A glutamate projects from a loop of the target, a bacterial cupin, beside a largely apolar patch of isoleucines and a proline. An 84-residue minibinder lays two helices across this site.

Target sequence: MLQKLKEIKPKEIIEGYFGKFFHGRNMTIAFWNVKKNSKIPKHNHVHEQCLYVKKGSFKLIMDGKTMKVNENELVFIPSKKPHAGVAITDCELIDIFSPNRTEYSNS

Starting binder: NKMTKAELQEELKDAQENLVRLKRYLPRAKEYYAKKVRQRANGKNIPADFIQFLADAIELNKETKVEVKVQIRELKAMLKEVAQ

Folding the sequences together gives this model.
Amino acid sequence: MLQKLKEIKPKEIIEGYFGKFFHGRNMTIAFWNVKKNSKIPKHNHVHEQCLYVKKGSFKLIMDGKTMKVNENELVFIPSKKPHAGVAITDCELIDIFSPNRTEYSNS
Amino acid sequence: NKMTKAELQEELKDAQENLVRLKRYLPRAKEYYAKKVRQRANGKNIPADFIQFLADAIELNKETKVEVKVQIRELKAMLKEVAQ
């Protein structure tokens, strides 16, 4: 079924992270517009996660290391791996989660 | 080494906009957190780690709000020194 992102109203669950979510049975895709300097606290979750930077630069903190993830780069975050982040610039991010993350529902 | 007046003005503008966003975000975040706590208490499948994540985000942004206020004060002082 076709989904048009322009028709989805973004939700700001984390400061400066404006997300649009699509949920399948086994996966969730999140499309983020993120404001420069907005932060995500250190956390973990059972979901495997791929973080793709479509536009901008994002700082990912994982395993006590800081990684600058630039435009058109991707990082895999294993299940339960603690991670945190901060947007170095305004960003467009895509997250893919498996299994699905219905806690990020659009409603 | 020293930031230009224009660079300081841009940093100040960014910090002021961030403070506006933080002031708008925090009340809404607390309300959303309360909603998810109620939904979980009422049997909705809301993971406990998601509830904790929301709480941690609120605390992080309370701390950031304090830091941004200090940053704004410091940037204004620097601009006063550059203005001759």

The structures and binding outcomes described here are computed estimates, and none has been measured.

Initially, the binder's first helix meets that glutamate, target Glu15, through Arg21, Leu22 and Tyr25. Its second helix covers target Pro41 with Phe53, Asp56, Ala57 and Leu60. Each variant is compared with the reference, the best design so far.

## Phe53 to aspartate

F53D brings a large predicted loss and is dropped. The binder's ring lies against target Ile14, Ile40, Pro41 and His43, and replacing it with a short carboxylate probably leaves that patch poorly covered. The variant cannot be placed reliably, so the aspartate's contacts are unknown.

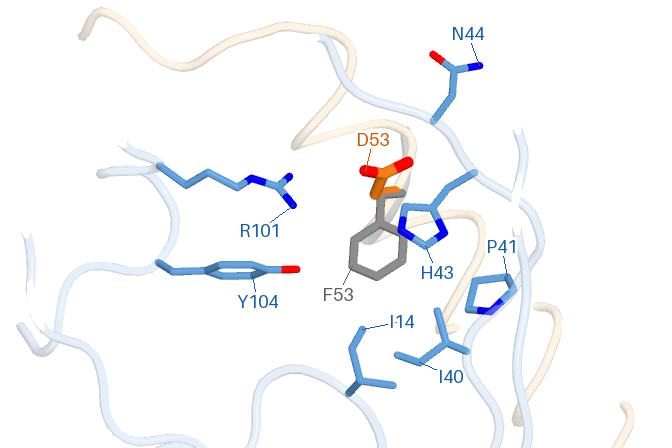
F53D laid onto the reference pose, with the old side chain gray, the new one orange and target residues, including Ile14, Ile40, Pro41 and His43, blue. Dashes in these pictures mark polar contacts in a single prediction; the text goes by what most predictions agree on, which may be fewer bonds.

## Asn61 to serine

With N61S, predicted affinity increases, and this variant becomes the reference. Asn61, on the second helix, rests against target Glu15, whereas serine only grazes it, perhaps giving the glutamate more room. Binder Leu60 now reaches target Ile40, binder Tyr32 shifts from target Ile13 to Lys11, and binder Arg28 loses its salt bridge to target Glu12.

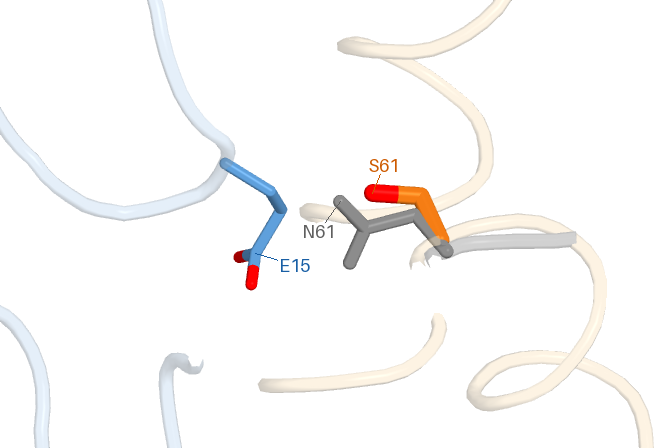
N61S beside target Glu15.

## Lys35 to leucine

K35L leaves predicted binding about the same and is not kept. Neither lysine nor leucine at this position on the binder's first helix makes a lasting contact with the target.

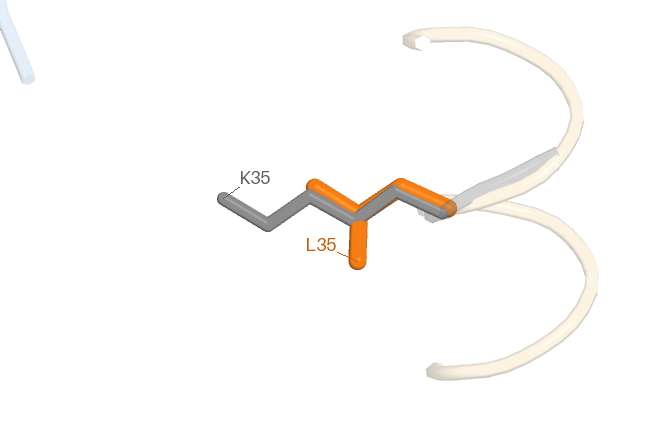
K35L on the binder, with no target residue near enough to draw.

## Arg21 to serine

R21S is inferior by the score, so the arginine stays. Binder Arg21 forms a salt bridge with target Glu15, leans on target Lys35, and hydrogen-bonds to target Ser38 and the Lys36 backbone. Serine hydrogen-bonds to target Glu15 and Lys35, but its lack of charge and reach probably matters. The salt bridge from binder Asp14 to target Lys36 also disappears.

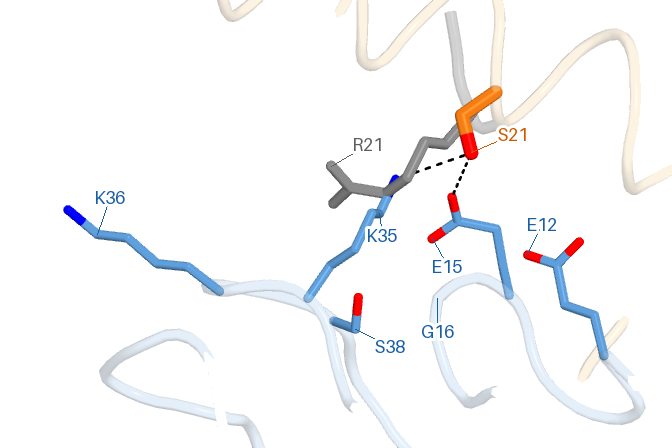
R21S among target Glu15, Lys35, Lys36 and Ser38.

## Tyr25 to valine

Y25V gives weaker predicted binding and is set aside. The tyrosine lies along the target from Glu12 to Glu15 and hydrogen-bonds to the Ile13 backbone. Valine touches only Glu12 and Glu15, while binder Lys35 comes close to the like charge of target Lys11. Either difference might contribute.

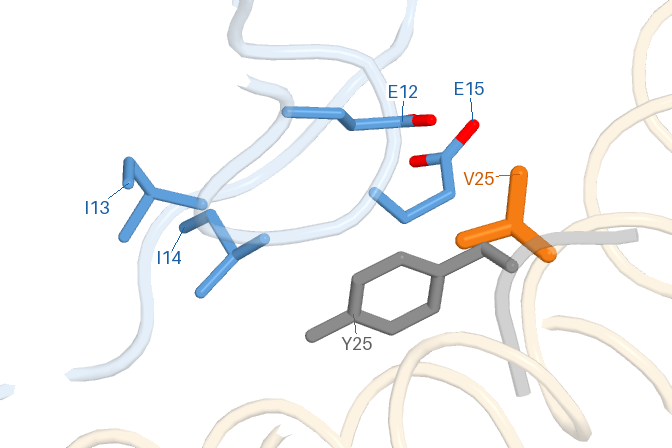
Y25V against target Glu12, Ile13, Ile14 and Glu15.

## Tyr25 to threonine

Y25T is level with the reference by the score, and tyrosine is retained. Threonine touches only target Glu15, so losing the ring's contacts cannot alone explain the valine result. A polar side chain may suit this acidic edge better than valine does. New contacts from binder Tyr32 and Phe50 to target Ile13 may also compensate.

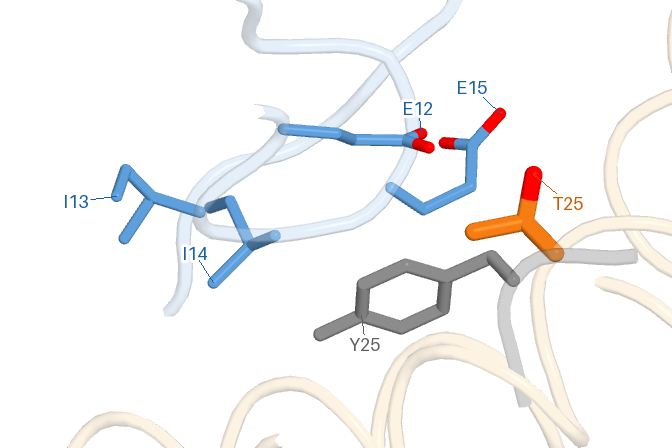
Y25T alongside target Glu12, Ile13, Ile14 and Glu15.

## Phe50 to leucine

Predicted affinity decreases with F50L, which is discarded. Phe50, early in the second helix, sits against target Glu103 and Tyr104. Leucine scarcely reaches Glu103, and binder Pro47 loses its contact with that residue too. The larger, flat ring seems to hold this end of the interface together.

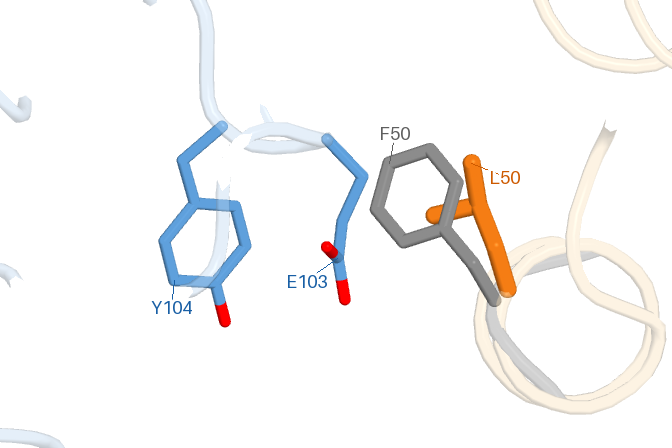
F50L facing target Glu103 and Tyr104.

## Asn18 to histidine

N18H yields a predicted gain and joins N61S in the reference. On the first helix, asparagine only brushes target Glu15 and Asn37. Histidine hydrogen-bonds to the former and rests against the latter, suggesting that the imidazole spans a gap the shorter amide leaves open.

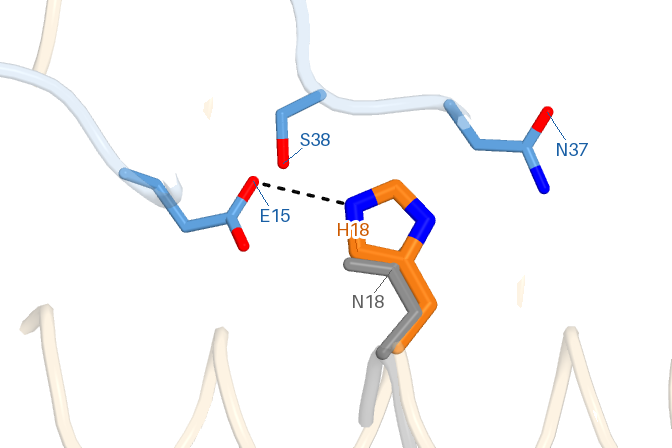
N18H near target Glu15, Asn37 and Ser38.

## Ala29 to glycine

A29G is superior by the score and is carried forward. Neither residue at this first-helix position touches the target consistently, so direct contacts do not explain the result. The helices may settle differently: binder Phe50 gains target Ile13, binder Ala57 gains target Ile14, and binder Thr64 hydrogen-bonds to target Lys39. Meanwhile, binder Tyr25 lets go of target Glu12 and Ile13.

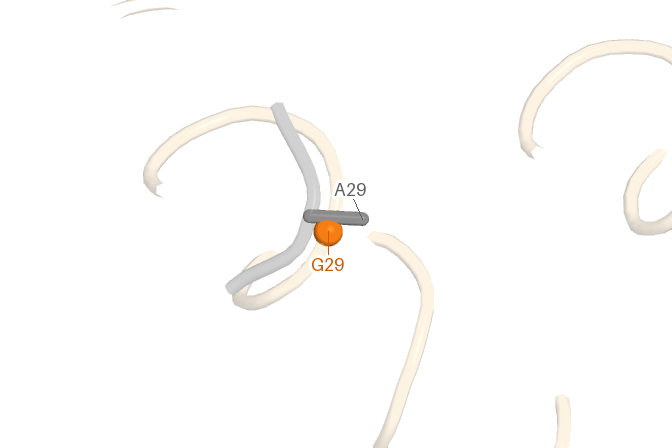
A29G on the binder, with no target residue within drawing distance.

## Ala57 to phenylalanine

A57F makes predicted binding much weaker and is rejected. The alanine's methyl group fits against target Ile14 and Pro41. Phenylalanine touches both and adds target Glu15, but binder Phe50 loses target Ile13, and binder Thr64 loses its bond to target Lys39. The ring probably props the second helix out of position.

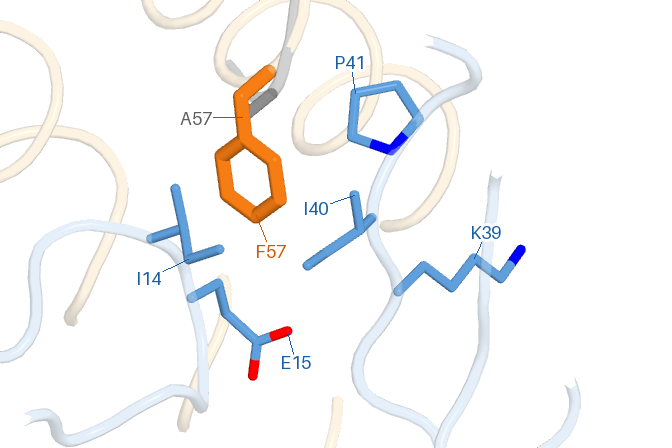
A57F among target Ile14, Glu15, Lys39, Ile40 and Pro41.

## Asp56 to asparagine

D56N has no appreciable effect on predicted affinity, and the reference stands. Both side chains lie against target Pro41. They are similar in shape, so the charge appears to matter little here.

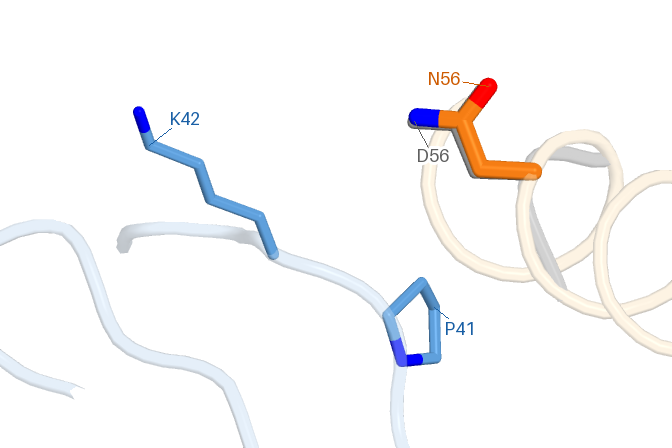
D56N next to target Pro41 and Lys42.

## Ala57 to tryptophan

For A57W the predicted loss is large, and alanine remains. Like phenylalanine, tryptophan adds target Glu15 to the Ile14 and Pro41 contacts, and binder Phe50 and Thr64 suffer the same losses. A restored salt bridge from binder Arg28 to target Glu12 does not rescue it. Both results point to a space too tight for an aromatic ring.

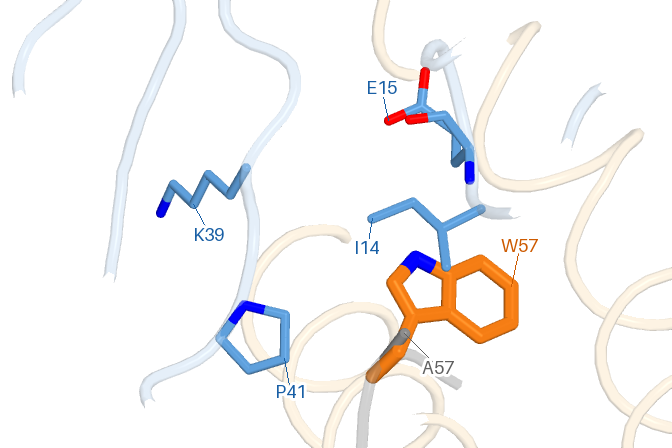
A57W with target Ile14, Glu15, Lys39 and Pro41.

## Arg21 to tyrosine

R21Y decreases predicted affinity and is not adopted. Tyrosine hydrogen-bonds to target Glu12 and lies against target Glu15, Gly16, Phe18 and Lys35. Like serine, however, it gives up the Glu15 salt bridge and the bonds to target Lys36 and Ser38, which appear to be worth more than the added packing.

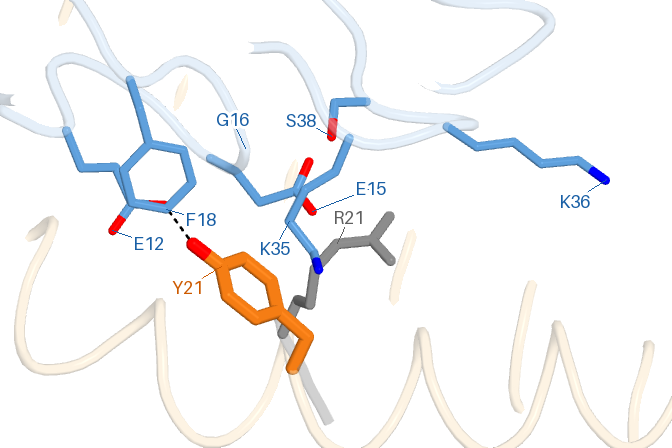
R21Y amid target Glu12, Glu15, Gly16, Phe18, Lys35, Lys36 and Ser38.

## Phe50 to lysine

By the score, F50K is inferior, so phenylalanine is kept. Lysine lies along target Glu103 and hydrogen-bonds to its backbone, but forms no salt bridge and loses the ring's contacts with target Ile13 and Tyr104. Leucine also loses Tyr104, which suggests that this aromatic pairing matters.

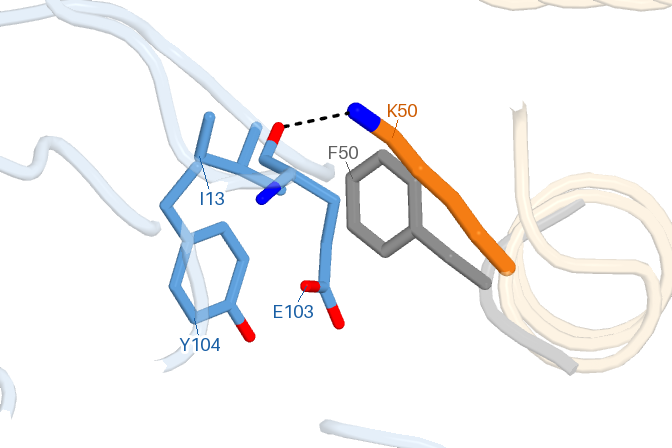
F50K beside target Ile13, Glu103 and Tyr104.

## Tyr25 to arginine

With Y25R, predicted binding is essentially unchanged, and the change is left out. In this reference, tyrosine touches target Ile14 and Glu15. Arginine keeps Glu15, forms a salt bridge with target Glu12 and hydrogen-bonds to the Glu12 and Ile13 backbone. These additions may be offset by losing Ile14 and the bond from binder Thr64 to target Lys39.

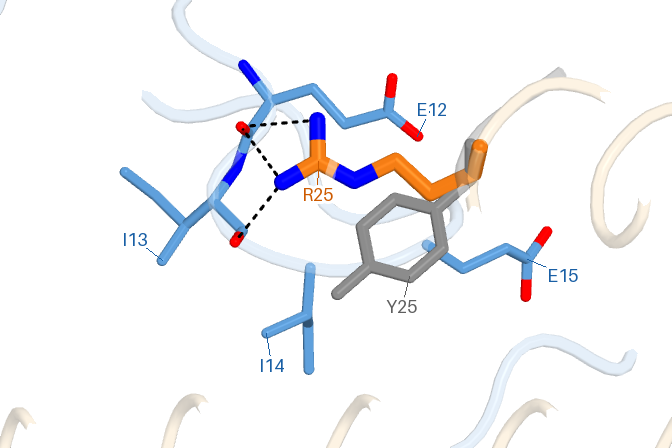
Y25R along target Glu12, Ile13, Ile14 and Glu15.

## Lys35 to leucine, revisited

K35L, now made in the current reference, gives neither a predicted gain nor a loss and is not retained. The binder's lysine only skims target Ser107, and leucine finds no stable partner, consistent with a peripheral position.

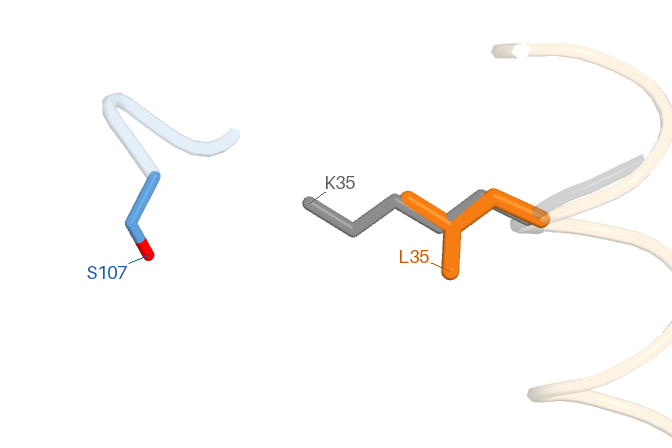
K35L on the binder, near target Ser107.

## The resulting design

The best design carries N18H/A29G/N61S. Its predicted binding is much stronger than that of the starting binder, and its interface is modelled with confidence.

Final binder: NKMTKAELQEELKDAQEHLVRLKRYLPRGKEYYAKKVRQRANGKNIPADFIQFLADAIELSKETKVEVKVQIRELKAMLKEVAQ

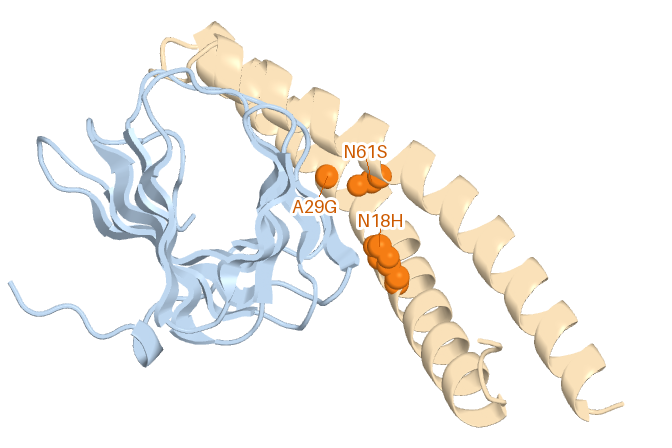
The final complex, with the target pale blue, the binder pale orange and the changed residues of N18H/A29G/N61S as orange spheres.

## What the target wants

The predictions favor an apolar core on the binder's second helix. Phe53 covers target Ile14, Ile40, Pro41 and His43, while Phe50 reaches target Ile13, Glu103 and Tyr104. Beside these rings, binder position 57 does best small, with Leu60 completing the cover of target Pro41.

Around target Glu15, they favor hydrogen-bond donors with reach, namely binder Arg21 and His18, together with a small serine at position 61. Salt bridges from binder Asp14 and Glu67 to target Lys36 and Lys39, respectively, flank the site, though neither binder residue is varied. Glycine at binder position 29 seems to help indirectly and may not transfer to other scaffolds.

Binder positions 35 and 56 tolerate the changes tried, and position 25 accepts tyrosine, threonine or arginine better than valine. The predictions argue against an acid at 53, a bulky ring at 57, and giving up either the aromatic ring at 50 or the arginine at 21.